# Reading a nanobody's interface with a FeoA domain protein

The surface covered by this nanobody spanned several strands and neighbouring loops of a FeoA domain protein from Eubacterium, mixing hydrophobic and charged side chains. All structures were computed, and each binding change reflects how a structure prediction rated the interface, not a measurement.

Target sequence: MKKLPLSCVPIGAVGFVDCVADISSKKRLVEMGFTKKARVIPLHISPGGDPVAYFVKGVVIAVRHEDAENILVTIGEE

Starting nanobody: DVQLVESGGGLVQPGGSLRLSCAASESNFKRIDMAWYRQGPGEQRELVAVIFTDDDTEYADSVKGRFTISRDNAKNMVYLLMSNLRPEDTAVYYCNRLSGSPWGQGTQVTVSS

A model of the two together, with the target as the first chain:
Amino acid sequence: MKKLPLSCVPIGAVGFVDCVADISSKKRLVEMGFTKKARVIPLHISPGGDPVAYFVKGVVIAVRHEDAENILVTIGEE
Amino acid sequence: DVQLVESGGGLVQPGGSLRLSCAASESNFKRIDMAWYRQGPGEQRELVAVIFTDDDTEYADSVKGRFTISRDNAKNMVYLLMSNLRPEDTAVYYCNRLSGSPWGQGTQVTVSS
């Protein structure tokens, strides 16, 4: 099983949430839909390079790099 | 050289149905996740539905239960069956891969009484 930060997932690739690191924003990120096994798809990068828009649980959510690097995902089957 | 041709749009009353079609010229179509997007007046283009290469699907919450995405890999076609249409579904609809670009001309769907 291979884990990597959400910030490292290429645009258009599919990741599956493994966990969110124990940081101050963890509760907010989990409430936004970043929960175990949720499918997450990076869709596009803002003109300034940050934030990135992610499709998760039927909505598009902009996530800054500092938050995305703390969401661990797997690529492929878990 | 990638061409995306959307069709099937039109004017429909609330509660009505439409079936959109997309012809894609992707050389590896069957290995590419495909999606429908829409752009309403004065709005940003938004993802509506995704069909993955294993035929699994995901939908934006705003259309879940009303829209159905499907694909025909033999014909390089993607479809969007839209049911129980609402005025807020009025938009130009586009098909594309998840990474986007280039975009086709789109097909206009107008839901009005």
């Amino acid at each position: 099983m291979k884990k990597l930060p959400l910030s490292c997932v290429p645009i258009g690739a599919v990741g599956f949430v493994d966990c969110v690191a124990d940081i101050s924003s963890k509760k907010r990120l989990v409430e936004m839909g970043f929960t175990k096994k949720a499918r997450v798809i990076p869709l596009h990068i803002s003109p300034g390079g940050d934030p990135v828009a992610y499709f998760v649980k039927g909505v598009v959510i902009a996530v800054r790099h500092e938050d995305a690097e703390n969401i661990l995902v797997t690529i492929g089957e878990e | 050289d990638v061409q995306l041709v959307e069709s099937g749009g039109g004017l429909v009353q609330p509660g009505g149905s439409l079936r959109l079609s997309c012809a894609a010229s992707e050389s590896n179509f069957k290995r590419i996740d495909m999606a429908w997007y829409r752009q309403g007046p004065g709005e940003q283009r938004e993802l509506v539905a995704v069909i993955f290469t294993d035929d699994d699907t995901e939908y934006a919450d705003s259309v879940k239960g009303r829209f159905t995405i499907s694909r025909d890999n033999a014909k390089n076609m993607v479809y969007l069956l839209m049911s129980n249409l609402r005025p807020e579904d009025t938009a130009v609809y586009y098909c594309n891969r998840l990474s986007g670009s280039p975009w086709g001309q789109g097909t206009q769907v107008t839901v009005s009484s």

Numbering runs sequentially along each chain, without an antibody scheme. Initially, the binder's CDR2 lay against target V14, R39 and I41, its CDR3 against G12 and I41, and its framework against L43, F55 and G58. Each mutant was made from, and compared with, the best design so far, and all substitutions are in the binder.

## 1. S99Y

S99Y, in CDR3, weakened predicted binding. Serine had only grazed target I11 and G12, and the tyrosine mutant had no reliable pose. The ring may have been too bulky there, and serine stayed.

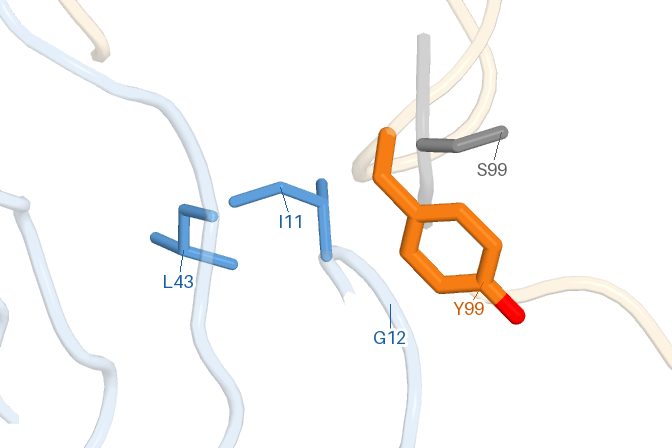
S99Y near target I11, G12 and L43, with the old side chain gray, the new one orange and target residues blue. Dashes in these pictures mark polar contacts in a single prediction; only those that persist from model to model count as bonds in the text.

## 2. D33N and Y59L

With D33N in CDR1 and Y59L in CDR2, predicted binding was stronger. N33 still brushed target V14 and now also E77 and E78, which may suit a neutral amide better than an acid. L59, like the tyrosine, skimmed target F55 and G58. Binder E58 traded its salt bridge with target R39 for packing and a backbone hydrogen bond at K57, while binder V50 settled against target F55. Both substitutions were carried forward, their contributions unresolved.

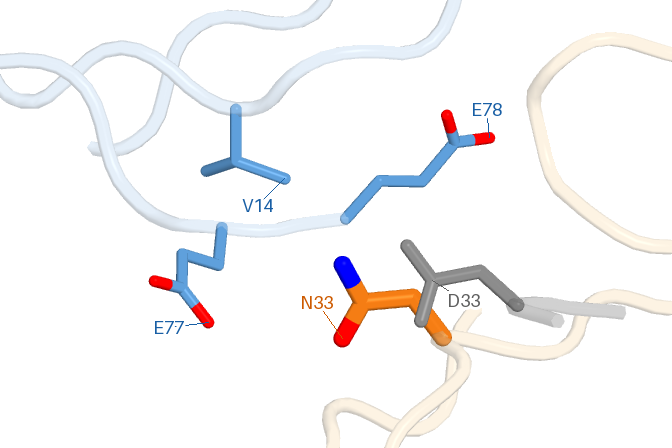
D33N beside target V14, E77 and E78.

## 3. I32K and D56W

Combining I32K in CDR1 with D56W in CDR2 strengthened predicted binding. Position 32 lost its faint contact with target E78. W56 gave up the aspartate's salt bridge but still packed against target R39, plausibly because an aromatic face suits arginine's flat, charged end. Binder V50 shifted from target F55 to I41. Binder E58 lost its packing on F55, and framework K64 replaced it in hydrogen bonding to the target's K57 backbone. This pair became part of the best design so far.

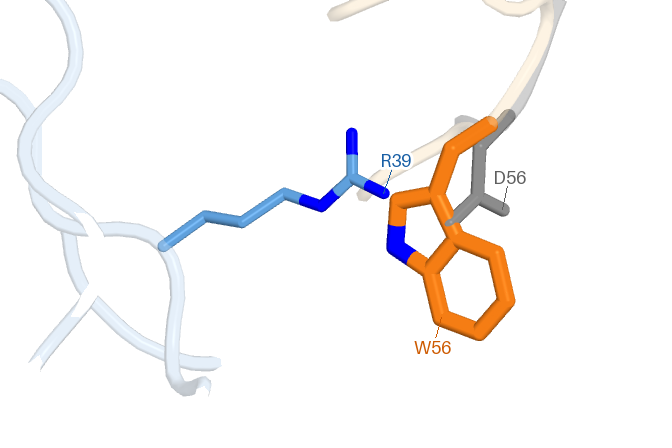
D56W beside target R39.

## 4. L98G

Predicted binding became much weaker with L98G. The CDR3 leucine had rested on target G12 and I41, and without it the binder could not be placed with confidence. Glycine presumably left that hydrophobic spot uncovered.

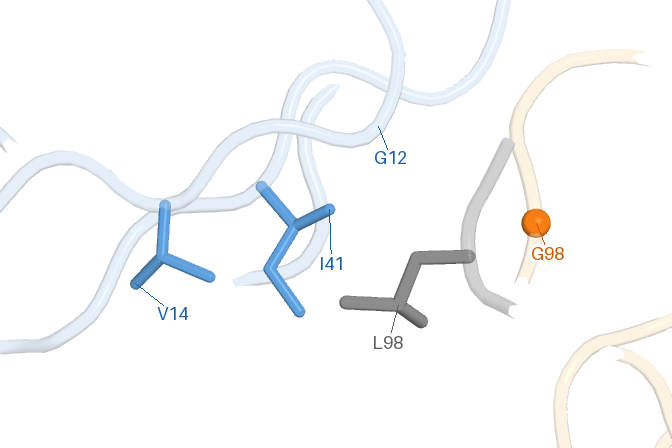
L98G overlaid on the earlier pose, with target G12, V14 and I41.

## 5. V50Y

V50Y, in CDR2, gave far weaker predicted binding. Valine had fitted against target I41, whereas tyrosine yielded no dependable pose. The space probably could not accommodate a large ring.

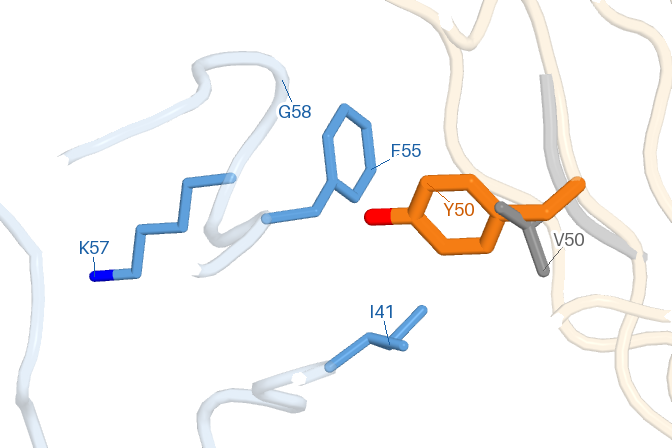
V50Y overlaid on the earlier pose, with target I41, F55, K57 and G58.

## 6. D54E and E58R

The CDR2 pair D54E and E58R sharply weakened predicted binding, leaving the pose uncertain. D54 had formed a salt bridge with target R39, and E58 had lightly touched target F55, K57 and G58. Either a longer acid or a positive charge near K57 could have been responsible.

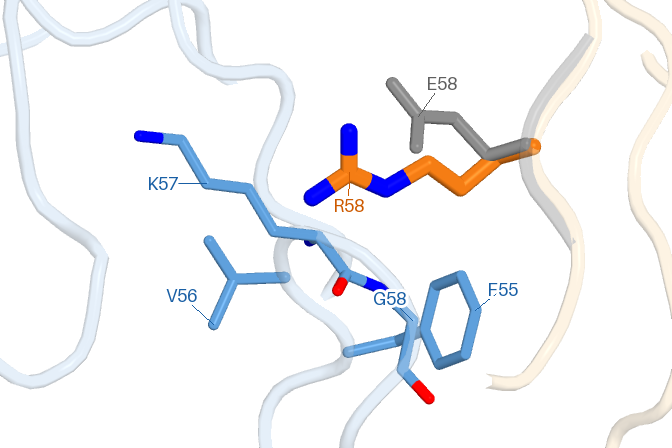
E58R overlaid on the earlier pose, with target F55, V56, K57 and G58.

## 7. F52E and L59I

For F52E with L59I, predicted binding was much weaker, and no convincing pose emerged. The F52 ring in CDR2 had covered target V14, R39 and I41, while L59 had been peripheral. Putting a charge on that largely hydrophobic patch seemed the likelier cause.

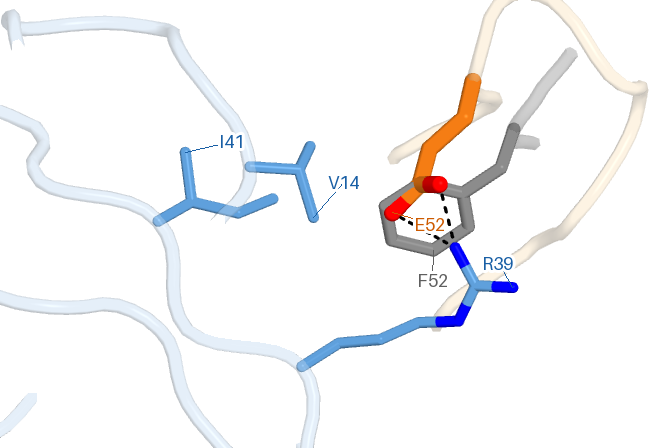
F52E among target V14, R39 and I41.

## 8. D54E and L98V

Pairing D54E with L98V left predicted binding far weaker and the binder's placement unclear. Glutamate lengthened the partner of target R39, and valine shortened the side chain covering target G12 and I41. Both kept their chemical class, suggesting that geometry mattered at one site or both.

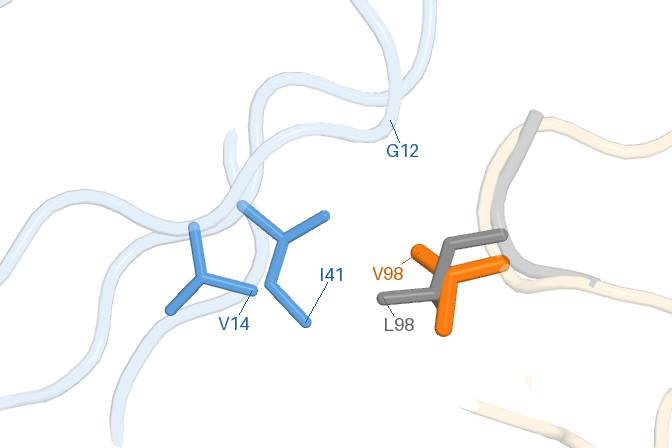
L98V overlaid on the earlier pose, with target G12, V14 and I41.

## 9. N33F and F52T

N33F and F52T together greatly weakened predicted binding, with no trustworthy pose. A ring replaced the asparagine at the edge of target V14, while a small polar residue replaced the ring over target V14, R39 and I41. Crowding, lost packing or both could explain this.

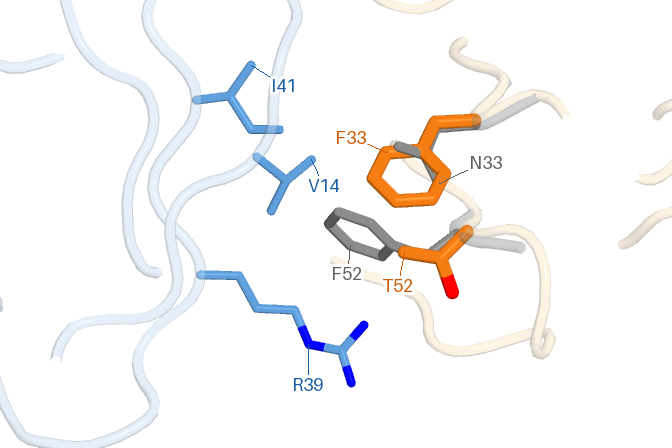
N33F and F52T overlaid on the earlier pose, with target V14, R39 and I41.

## 10. F52L and S99D

The mutant carrying F52L and S99D had weaker predicted binding. Leucine retained packing on target V14 but not R39 or I41, suggesting that it lacked the ring's breadth. D99 only brushed target I11 and G12. Binder V50 moved from target I41 to F55, where binder E58 also packed. Binder N33 gained a hydrogen bond to the target's G12 backbone, but binder K64 lost its bond to K57.

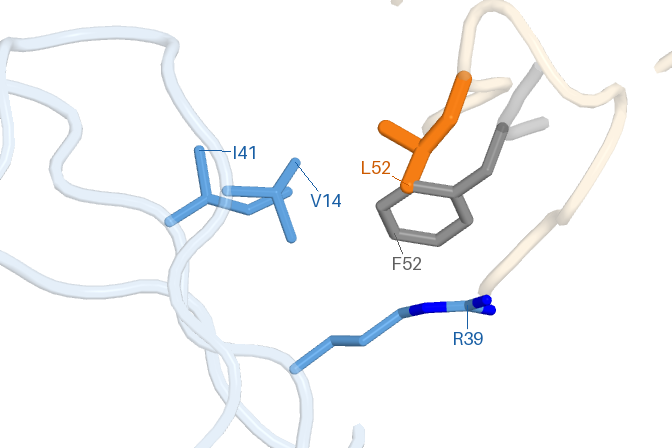
F52L among target V14, R39 and I41.

## 11. L98Y and S99Y

Introducing L98Y and S99Y made predicted binding far weaker, without a reliable pose. Two rings replaced the leucine on target G12 and I41 and the serine beside G12, probably crowding this stretch. S99Y had already been unfavorable alone, so L98Y's share was unknown.

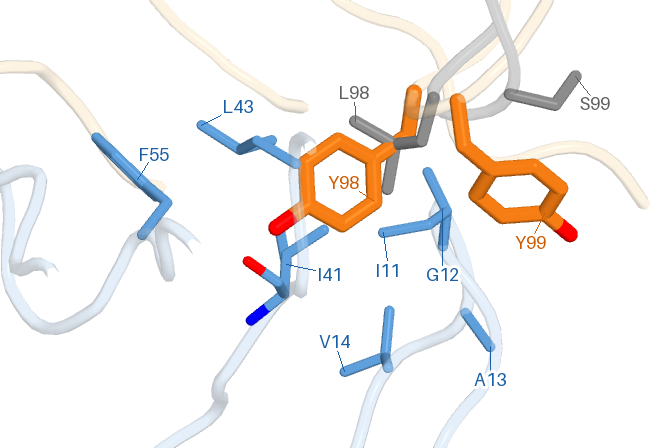
L98Y and S99Y overlaid on the earlier pose, with target residues including G12, I41 and L43.

## 12. D54K

D54K led to much weaker predicted binding and an unresolved pose. It replaced the acidic partner of target R39 with a positive charge, likely turning attraction into repulsion.

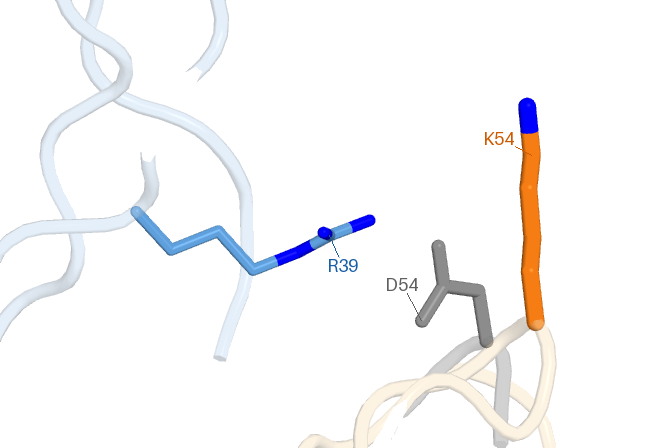
D54K beside target R39.

## 13. S99V

Predicted binding weakened greatly with S99V. Valine packed on target I11 and G12, where serine had just grazed G12. However, binder V50, D61 and L98 lost their packing on target I41, G58 and G12, respectively. The branched side chain may have nudged the whole binder out of position, so a local gain need not help the interface.

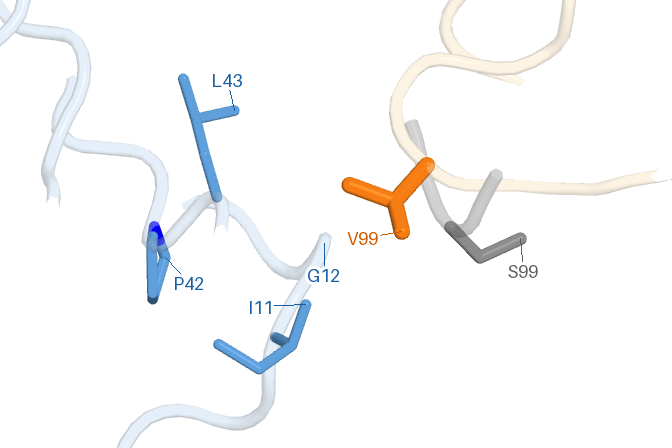
S99V near target I11, G12, P42 and L43.

## 14. F52D and L98Y

With F52D and L98Y, predicted binding was far weaker, and the pose could not be trusted. Both original residues had lain against target I41. A short acid and a bulky ring probably covered it poorly, though their effects could not be separated.

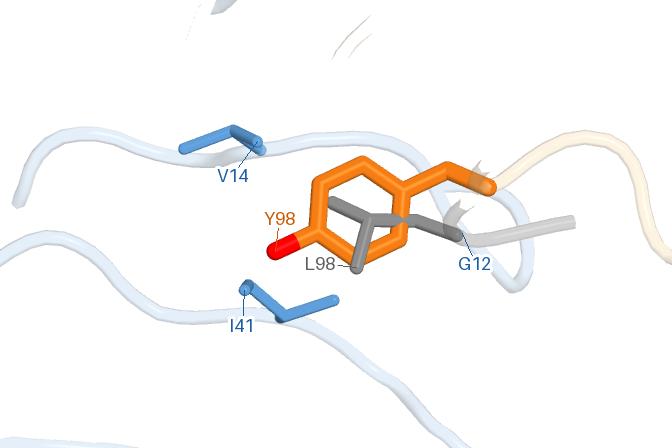
L98Y overlaid on the earlier pose, with target G12, V14 and I41.

## 15. D54W

D54W markedly weakened predicted binding and gave no dependable pose. Tryptophan could not reproduce the salt bridge with target R39. The same substitution had been accommodated at position 56, so the two positions apparently served that arginine differently.

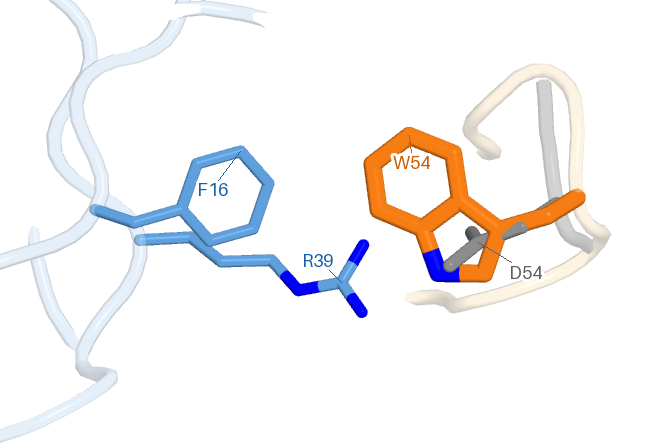
D54W overlaid on the earlier pose, with target F16 and R39.

## 16. K32I and N33D

K32I and N33D, which restored the original CDR1, produced much weaker predicted binding. Their own contacts were unchanged: nothing steady at 32, and a light touch on target V14 at 33. Yet binder L47, V50 and D61 lost packing on target L43, I41 and G58, respectively. A more negative loop near target E77 and E78 may have shifted the binder.

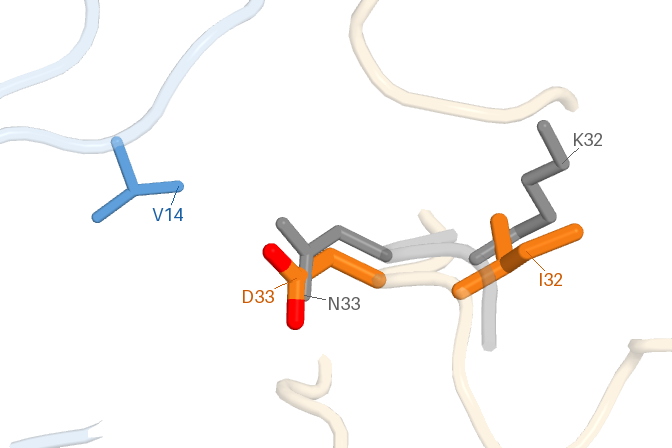
K32I and N33D near target V14.

## 17. W56Y and E58I

Predicted binding was far weaker for W56Y with E58I, and the binder's placement was uncertain. The ring against target R39 shrank, and the acid near target K57 became hydrophobic. Either could have been costly.

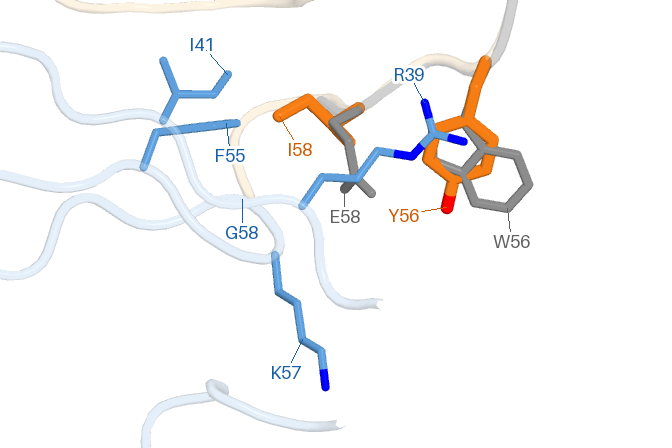
W56Y and E58I overlaid on the earlier pose, with target R39, I41, F55, K57 and G58.

## 18. K30L

K30L, in CDR1, made predicted binding stronger. Neither lysine nor leucine touched the target consistently, so the contacts did not explain the gain. This mutant became the best design so far.

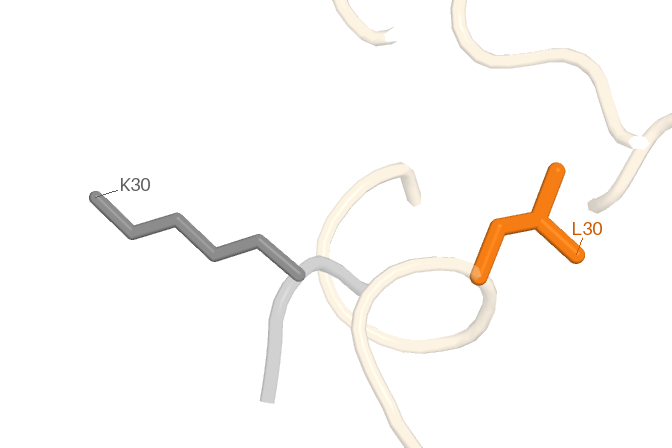
K30L, with the old binder overlaid on the new pose and no target residue close enough to draw.

## 19. L98I and S99R

L98I with S99R gave weaker predicted binding. Isoleucine preserved the packing on target G12 and I41, and arginine added a hydrogen bond to the target's I11 backbone and a salt bridge with E78. These favorable-looking contacts did not account for the decline, and neither substitution was kept.

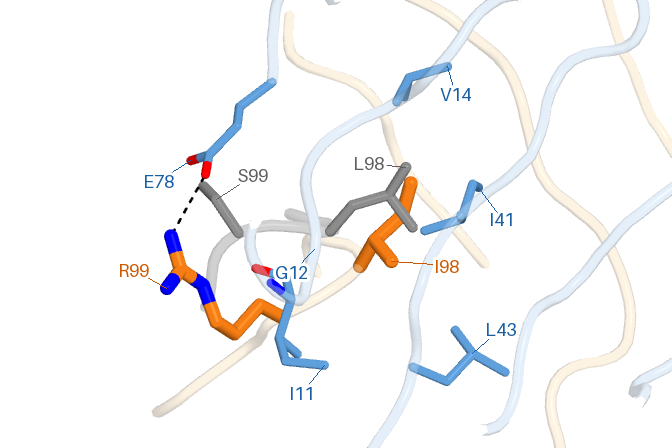
L98I and S99R among target I11, G12, V14, I41, L43 and E78.

## What the target wants from a binder

The best design overall was mutant 18, carrying K30L, I32K, D33N, D56W and Y59L. Its predicted binding was far stronger than the starting nanobody's, although its interface was modelled with only moderate confidence.

Final nanobody: DVQLVESGGGLVQPGGSLRLSCAASESNFLRKNMAWYRQGPGEQRELVAVIFTDDWTELADSVKGRFTISRDNAKNMVYLLMSNLRPEDTAVYYCNRLSGSPWGQGTQVTVSS

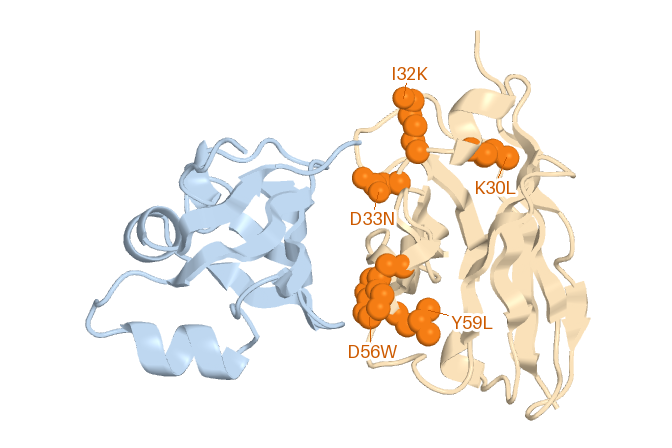
The final complex, with the target pale blue, the binder pale orange and side chains that differ from the start as orange spheres.

The predictions favored hydrophobic cover around target I41, supplied by a compact V50, an aromatic F52 and an aliphatic L98. The case for F52 rested only on double mutants. At target R39, they favored an acid at binder position 54, with W56 packed alongside. Binder K32, N33 and T53 lay against target E78 in the final model, and the lysine–asparagine pair was preferred to isoleucine–aspartate. In the framework, L47 covered target F55, while D61 and K64 hydrogen bonded to the target backbone at G58 and K57.

The predictions argued against bulk at binder position 50, losing the side chain at 98, and lysine or tryptophan at 54. They also favored leaving a small serine at 99, since every mutant that replaced it fared worse, even those that added contacts.